The target was an Rrf2 family transcriptional regulator from Anaerolineae.

Target sequence: MNEAVHNYIRTKKIDSFQKLRLLLFLHRHPHMRVSSQELAHRLHLGDTLLIETILADLRQSGLVTQMGNNYQLPDEPELKLYLQQLASAFEHPVTRQELLKQVKPTRVPAPL

Starting antibody Fv, with heavy (HC) and light (LC) chains each numbered sequentially: VH: EVQLVESGGGLVQPGGSLRLSCAASGLTLNDNATRWVRQAPGKGLEWVSLIALFNLTFYADSVKGRFIISRHNSKNILYLQMNSLRAEDTAVYFCARRDGQGNKRVWGQGTAVTVSA VL: DIQLTQSPSFLSASVGDRVTITCRASQGIYGSLAWYQQKPGRAPKLLIYAADYLQSGVPSRFSGSGSGTVFTLTISSLQPEDFATYYCQQTYSIPLTFGQGTKLEIK

Structure prediction before any mutation:
């Protein structure tokens, strides 16, 4: 995996698969303004609290902006360059595996 | 709150050099892009340069190859090294950045540069 | 590079008037447009970001609209303190170009 992508994940604290999914969704829809409820629906997540927690973390890292009840990627064209590299790493099978290992949750899943 | 203070402006002859500083204070630990914008006397605003995360730099064509934007992390200071100055570089120079949780923009007061024989 | 053309370049209006300033981009920029107010000898002040979001602390008589290539800044009831030059700036791509400015005089 490209060193720039590794550094970006670490620096921006992209430390869960759901954060990565949400960022890649917004990157594919770069001018979309969406509520937490609409994001929960689009990402097939039934837990609005989880989405709101993720959005708060991403806002703190400077990866989303809040505009009233809606969220959007920041209006920073240089950010697009970093997100393109992240999306490219996700599309390639080898770098995707490396990316998913880096963003995996640190918590052990609960037993069945 | 973020405050930005520019310094280093002055009078310089054509072909000379000058280094501007932009000192940041307050809660600005976010590594958002920082910009230089200039305004010639009686004229409009002109974007000059930008430095982003991992020292990615961009310049307006009018200054490319002559101006160098850089950052000193330990001093929370942004620099603009201006070389081979021309009369058309005469302007007030502002630094600006996005701050914190959104699209809030913080501007310094500006520092004046005059390039004249 | 994306060019921004403001109209009018100069505007004279009375207190209480509704004022509209237009910014036209040379290509589509979606909603990536900001409006600034600048008074003589001062740094620019952000009024509107993302085409239509009012910056915190800016009076509600200011509003923005538009998307794509045509954007407007509206002052619904002009006040004496609104004497200034107004600039649009596109934030869609580098270089981060400005419009040429609109000087608003209050009569």
């Amino acid at each position: 995996m490209n060193e720039a992508v590794h550094n970006y994940i670490r620096t921006k604290k992209i430390d869960s698969f759901q954060k990565l999914r949400l960022l890649l969704f917004l990157h594919r829809h770069p001018h979309m303004r969406v509520s937490s409820q609409e994001l929960a629906h689009r990402l097939h997540l039934g837990d609005t609290l989880l989405i709101e927690t993720i959005l708060a973390d991403l806002r703190q890292s400077g990866l989303v902006t809040q505009m009233g009840n809606n969220y959007q990627l920041p209006d920073e064209p240089e950010l697009k360059l970093y997100l393109q590299q992240l999306a490219s790493a996700f599309e390639h099978p080898v770098t995707r595996q490396e990316l998913l290992k880096q963003v995996k949750p640190t918590r052990v899943p609960a037993p069945l | 709150e973020v405050q930005l203070v520019e310094s280093g402006g002055g009078l310089v002859q054509p072909g000379g050099s000058l280094r501007l500083s932009c000192a940041a204070s307050g809660l600005t630990l976010n590594d958002n892009a920082t910009r230089w914008v200039r305004q010639a006397p009686g004229k409009g605003l002109e974007w000059v340069s930008l430095i982003a995360l991992f020292n990615l730099t961009f310049y307006a064509d009018s200054v490319k190859g002559r101006f160098i934007i850089s950052r000193h992390n330990s001093k929370n200071i942004l620099y603009l090294q201006m070389n081979s100055l021309r009369a058309e570089d005469t302007a007030v120079y502002f630094c600006a950045r996005r701050d914190g949780q959104g699209n809030k923009r913080v501007w310094g007061q500006g520092t004046a540069v005059t390039v004249s024989a | 590079d994306i060019q921004l053309t403001q109209s009018p370049s100069f505007l004279s209006a009375s207190v209480g008037d509704r004022v509209t300033i237009t910014c036209r981009a040379s290509q589509g920029i979606y909603g990536s447009l900001a409006w600034y107010q600048q008074k003589p000898g001062r740094a620019p002040k952000l009024l509107i970001y993302a085409a239509d979001y009012l910056q915190s602390g800016v009076p509600s008589r200011f509003s923005g609209s538009g998307s794509g290539t045509v954007f407007t800044l509206t002052i619904s009831s002009l006040q004496p303190e609104d004497f200034a030059t107004y600039y649009c700036q596109q934030t869609y791509s580098i270089p981060l170009t400005f419009g040429q400015g609109t000087k608003l005089e209050i009569k």

All structures and binding effects here are computed predictions, not experimental results.

## Candidate 1: HC N30V/R98I, LC D52W/Y92K

HC Arg98 packed against target Pro74 and formed a salt bridge with Glu76. LC Asp52 paired with target Arg33, LC Tyr92 rested on target His31, and HC Asn30 had no stable partner.

This candidate ranked far below the starting design and had no reliable pose. Trading salt bridges for hydrophobic side chains was a plausible cause, though no single substitution could be blamed.

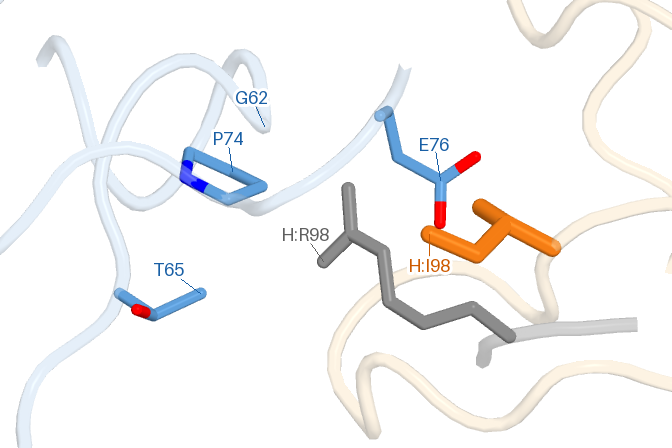
HC R98I near target Gly62, Pro74 and Glu76, with the old side chain gray, the new one orange and target residues blue. Here and below, any dashes link polar atoms that lie close in one sampled model; a bond that most other predictions lack is treated as absent in the text.

## Candidate 2: HC A33K

HC Ala33, in CDR-H1, packed against target Glu78.

By the model, the lysine version was far less likely to bind than the start, and it could not be placed with confidence. The charges were complementary, but a long side chain probably did not fit where a methyl group had sat.

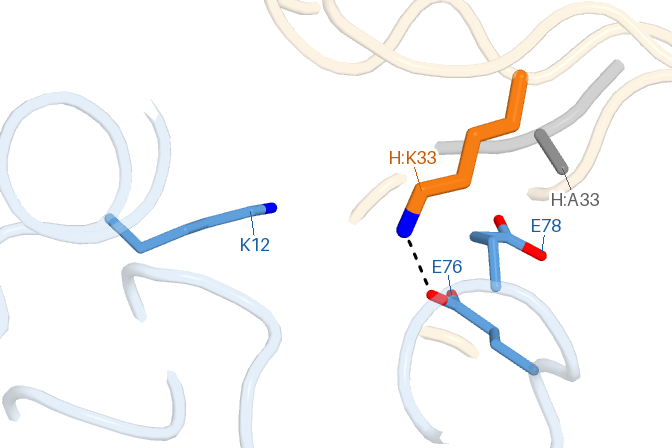
HC A33K with target Lys12, Glu76 and Glu78.

## Candidate 3: HC G100I

HC Gly100, in CDR-H3, made no consistent contact with the target.

The substitution ranked higher, and this became the current lead. HC Ile100 packed onto target Gly62. Glycine leaves its backbone exposed, so the isoleucine likely gained by covering a surface that had gone unused.

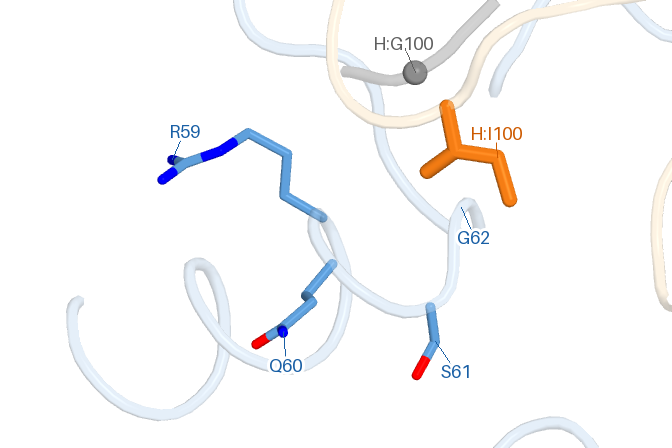
HC G100I beside the target stretch from Arg59 to Gly62.

## Candidate 4: HC F54P, LC Y30E/Y92K/S93T

HC Phe54 lay against target Asn7 and Tyr8. LC Tyr30 and Tyr92 both packed on target His31, and the latter also hydrogen-bonded to the backbone of target Lys80. LC Ser93 grazed target Pro77.

The model judged this combination more likely to bind, and it took over as the current lead. HC Pro54 packed on target Ala4 and Tyr82, while LC Glu30 kept the packing on target His31 and added a hydrogen bond. LC Lys92 only brushed the target, and LC Thr93 had no lasting contact.

Elsewhere, HC Asp31 reached target Thr11 and LC Ser32 bonded to target Lys80, while HC Leu53 lost its packing on target Tyr8, Thr11 and Tyr82. The new polar contacts or a stiffer CDR-H2 may have helped, but the credit belonged to the set.

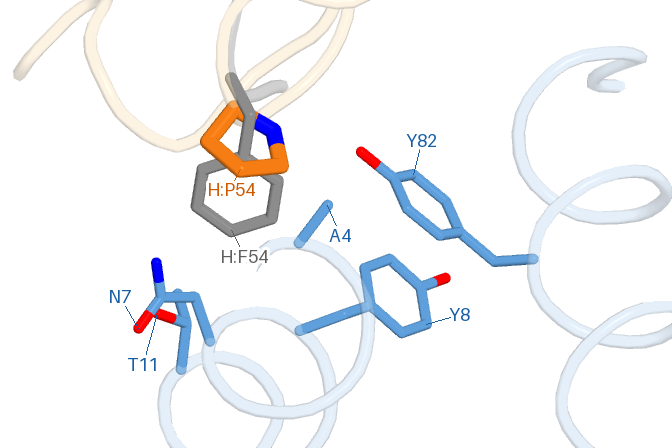
HC F54P among target Ala4, Asn7, Tyr8, Thr11 and Tyr82.

## Candidate 5: HC L53Y/L56I/I100L, LC Y49L

HC Leu53 made a backbone hydrogen bond with target Tyr82, which HC Leu56 lightly touched. HC Ile100 covered target Gly62, and the framework residue LC Tyr49 packed on target Thr65 and Met67.

The result ranked much lower than the current lead. HC Tyr53 kept the backbone bond, packed on target Asn7, Tyr8 and Thr11, and hydrogen-bonded to that threonine. HC Ile56 packed on target Tyr82, and HC Leu100 stayed on target Gly62. However, LC Leu49 lost hold of the target strand, and HC Pro54 left target Tyr82. Those losses may have outweighed the additions.

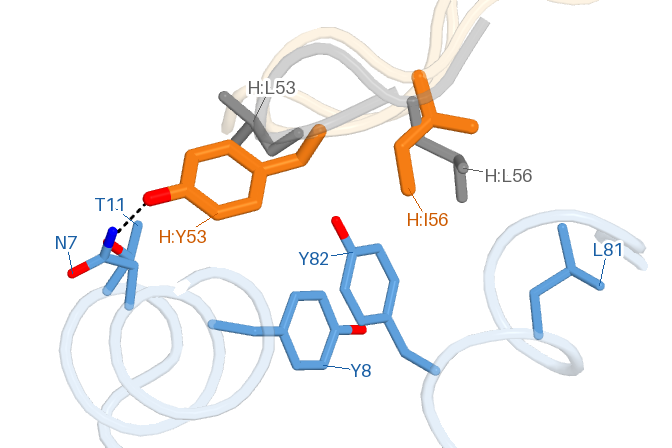
HC L53Y/L56I with target Asn7, Tyr8, Thr11, Leu81 and Tyr82.

## Candidate 6: HC A52W

HC Ala52, in CDR-H2, sat against target Glu78.

Tryptophan here made binding less likely, by the model. The ring reached target Tyr8, Glu78, Leu79 and Tyr82, but HC Leu53 lost its backbone bond and HC Pro54 came off target Ala4 and Tyr82. The added bulk seemed to displace the rest of the loop.

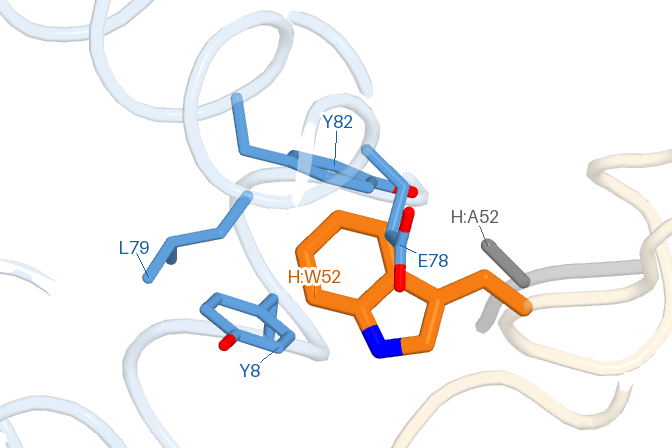
HC A52W with target Tyr8, Glu78, Leu79 and Tyr82.

## Candidate 7: LC Y53N

LC Tyr53, in CDR-L2, packed on target Met67 and hydrogen-bonded to the backbone of Gly68.

This candidate fell far down the ranking. LC Asn53 still touched the methionine but lost the bond, probably for lack of reach. LC gained contacts with target His31, Asp75 and Lys80 while HC lost those with Ala4, Thr11 and Tyr82, suggesting that the tyrosine had helped orient the whole Fv.

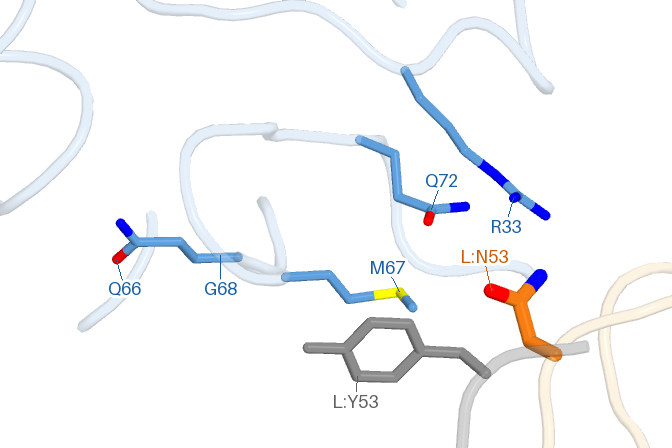
LC Y53N near target Arg33, Met67 and Gly68.

## Candidate 8: HC R98F, LC E30L/G31D/L33Y

HC Arg98 bonded to the backbone of target Gly62 and packed on Gly62, Pro74 and Glu76. LC Glu30 hydrogen-bonded to target His31. LC Gly31 skimmed the same histidine, and LC Leu33 skimmed target Asp75.

Predicted binding became far less likely, and no dependable complex emerged. Neither phenylalanine nor leucine could replace the side-chain hydrogen bonds, and the larger residues may also have crowded CDR-L1.

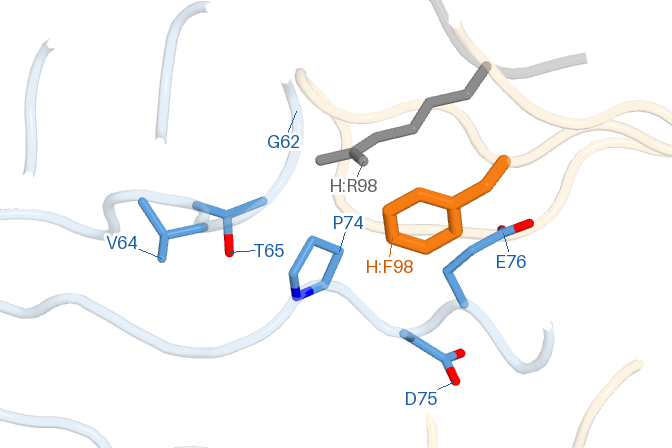
HC R98F with target Gly62, Pro74, Asp75 and Glu76.

## Candidate 9: HC L56F, LC I29G/G31K/S32G

LC Ser32 hydrogen-bonded to target Asp75 and Lys80. The other contacts were marginal: HC Leu56 with target Tyr82, and LC Ile29 and Gly31 with target His31.

The set ranked far lower, with its position on the target uncertain. Removing the serine hydroxyl and loosening CDR-L1 with new glycines were both possible causes.

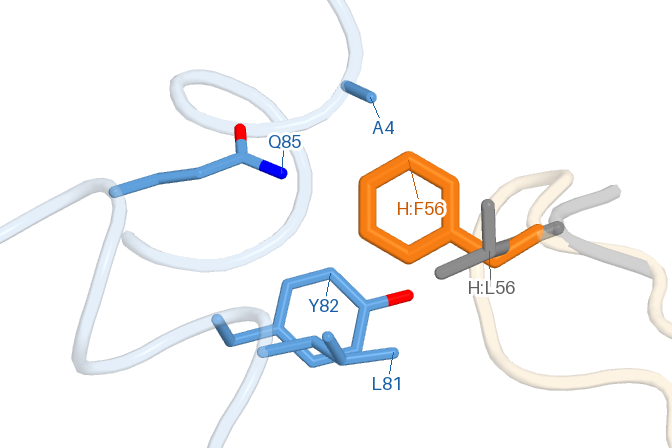
HC L56F near target Ala4, Leu81, Tyr82 and Gln85.

## Candidate 10: LC D52F

LC Asp52 formed a salt bridge with target Arg33.

With phenylalanine there, the model found binding much less likely and gave no trustworthy pose. This lone substitution pointed to a need for the charge pair, consistent with candidate 1, where tryptophan had replaced the same aspartate.

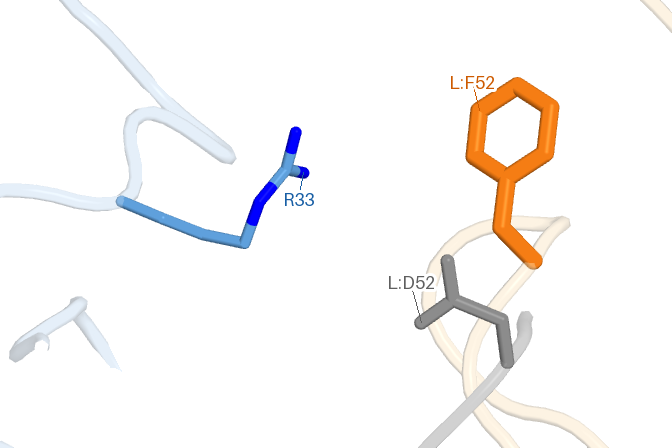
LC D52F beside target Arg33.

## Candidate 11: HC N32D

HC Asn32, in CDR-H1, made only glancing contact with target Lys12.

Aspartate ranked higher and was carried forward as the current lead. The contacts did not explain this, since HC Asp32 sat near target Glu78, a like charge that would ordinarily repel it.

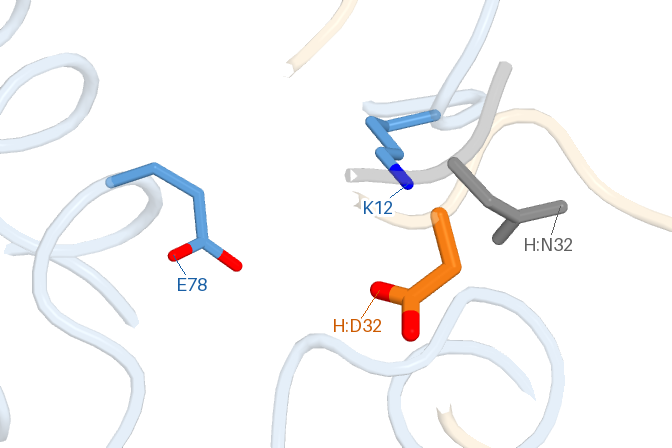
HC N32D with target Lys12 and Glu78.

## Candidate 12: HC N30S

HC Asn30 had no regular partner on the target.

The ranking was essentially unchanged, so the current lead kept its asparagine. HC Ser30 just grazed target Thr11, and exchanging small polar residues at the rim apparently mattered little.

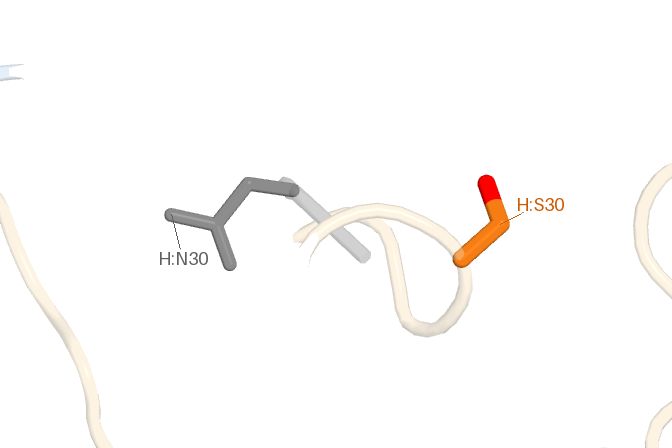
HC N30S, with the old binder laid onto the new pose and no target residue near enough to draw.

## Candidate 13: HC I100F

HC Ile100 packed on target Gly62.

By the model, phenylalanine was about as likely to bind, and isoleucine stayed. The ring covered target Ser61 as well as Gly62, which suggested that this site had room to spare but that isoleucine already supplied the useful packing.

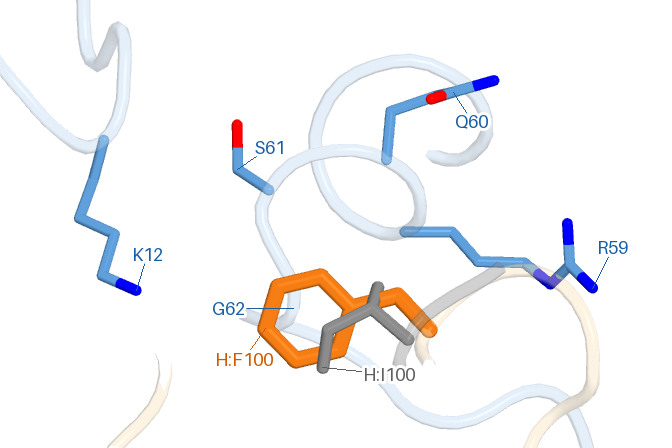
HC I100F near target Lys12 and the stretch from Arg59 to Gly62.

## Candidate 14: HC D32N/L50H/N55Y, LC T91R

LC Thr91, in CDR-L3, hydrogen-bonded to target Asp75. HC Asp32 lay near target Glu78, HC Leu50 lightly touched that glutamate, and HC Asn55 had no persistent contact.

This group ranked far beneath the current lead. LC Arg91 bonded to the backbone of target Asp75 and formed a salt bridge with Glu76, while HC His50 and Tyr55 added nothing. HC Ala33 lost target Glu78, and HC Pro54 lost target Asn7. The long arginine may have shifted the fit, though reverting to HC Asn32 also undid an earlier gain.

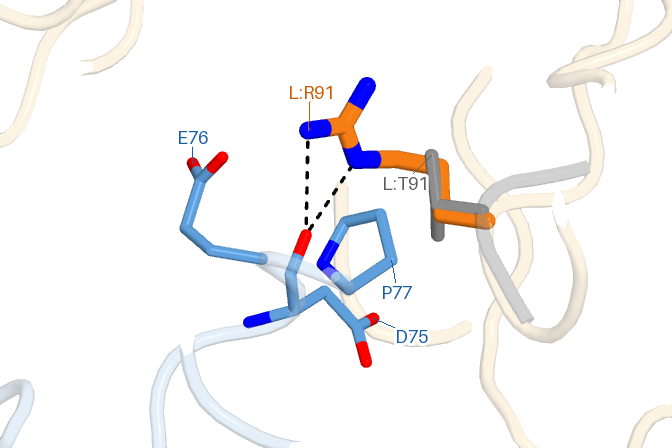
LC T91R with target Asp75, Glu76 and Pro77.

## Candidate 15: HC L50D/A52R/R98K, LC S32D

HC Ala52 packed on target Glu78, with HC Leu50 at its fringe. HC Arg98 contacted target Gly62 and Glu76, and LC Ser32 hydrogen-bonded to target Asp75.

The model rated this candidate far less likely to bind and could not settle on a pose. Possible causes included new aspartates facing acidic target residues, bulk at HC position 52, and lysine's more limited hydrogen bonding compared with arginine.

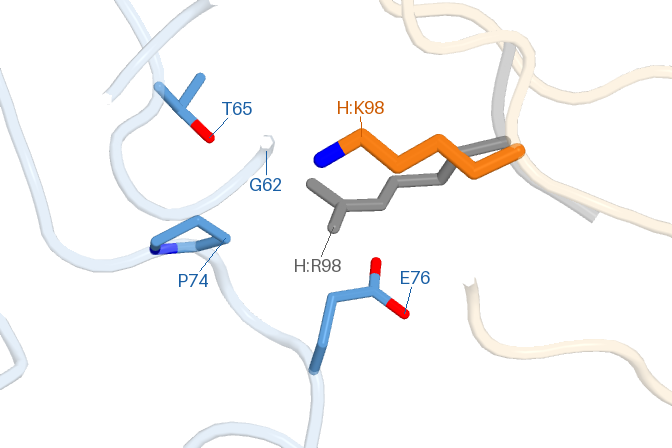
HC R98K, laid onto the earlier design's pose, with target Gly62, Thr65, Pro74 and Glu76.

## Candidate 16: HC A33I

HC Ala33 still rested against target Glu78.

Isoleucine ranked much lower. It made no steady contact, and target Glu78 instead met HC Thr34 and Arg35, while HC Leu53 and Pro54 lost their hold on target Tyr82 and Asn7, respectively. Together with the lysine result, this implied that the position had little room for more than alanine.

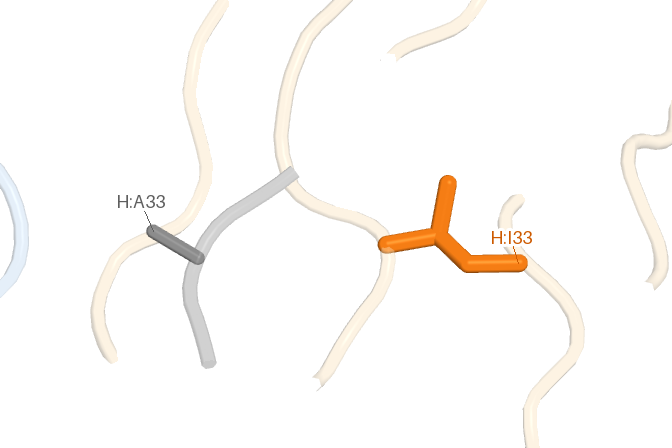
HC A33I, with the old binder laid onto the new pose and no target residue within drawing range.

## Candidate 17: LC L96F

LC Leu96, in CDR-L3, packed on target Pro77.

The substitution left the design far less likely to bind, by the model, and without a credible pose. Aromatic rings often pack well against proline, but this one was probably too large or rigid for the space.

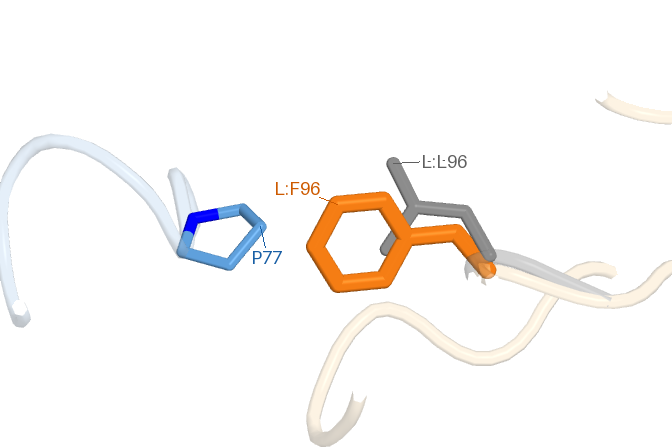
LC L96F, laid onto the earlier design's pose, beside target Pro77.

## The final design and the target's preferences

The best design was candidate 11, carrying HC N32D/F54P/G100I and LC Y30E/Y92K/S93T. It ranked far above the start and had a confidently predicted interface.

Final sequence: VH: EVQLVESGGGLVQPGGSLRLSCAASGLTLNDDATRWVRQAPGKGLEWVSLIALPNLTFYADSVKGRFIISRHNSKNILYLQMNSLRAEDTAVYFCARRDIQGNKRVWGQGTAVTVSA VL: DIQLTQSPSFLSASVGDRVTITCRASQGIEGSLAWYQQKPGRAPKLLIYAADYLQSGVPSRFSGSGSGTVFTLTISSLQPEDFATYYCQQTKTIPLTFGQGTKLEIK

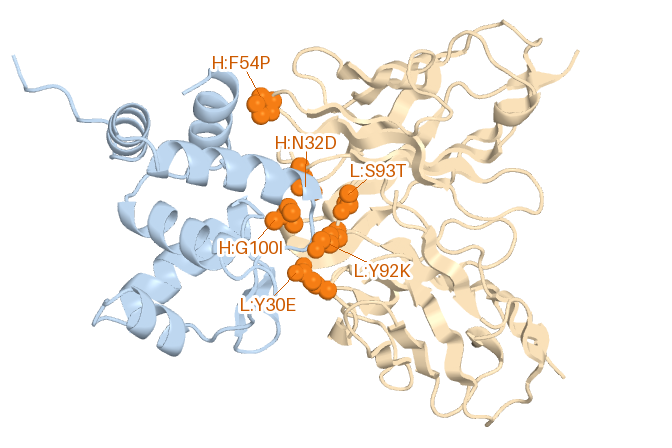
The final complex, with the target pale blue, the binder pale orange and side chains that differ from the start as orange spheres.

The predictions favored a close fit around the target stretch from Asp75 to Glu78. LC Ser32 and Thr91 offered short hydroxyl side chains to target Asp75, and HC Arg35, Arg98 and Arg105 met target Glu76. Aliphatic LC Ile94 and Leu96 covered target Pro77, while small HC Ala33 and Ala52 left room for target Glu78.

Around that center, the model preferred acidic LC Asp52 opposite target Arg33, LC Tyr53 against target Met67 and Gly68, and isoleucine or phenylalanine at HC position 100 over target Gly62. HC Asp32 was favored for no evident reason. Support for HC Pro54, LC Glu30, LC Tyr49, HC Arg98 and the two hydroxyl residues came only from grouped substitutions, and so was less certain.

The predictions argued against enlarging HC Ala33, HC Ala52 or LC Leu96, removing the charge of LC Asp52, or shortening LC Tyr53. They also gave little reward for extra contacts that came at the expense of existing ones, such as the backbone hydrogen bond between HC Leu53 and target Tyr82.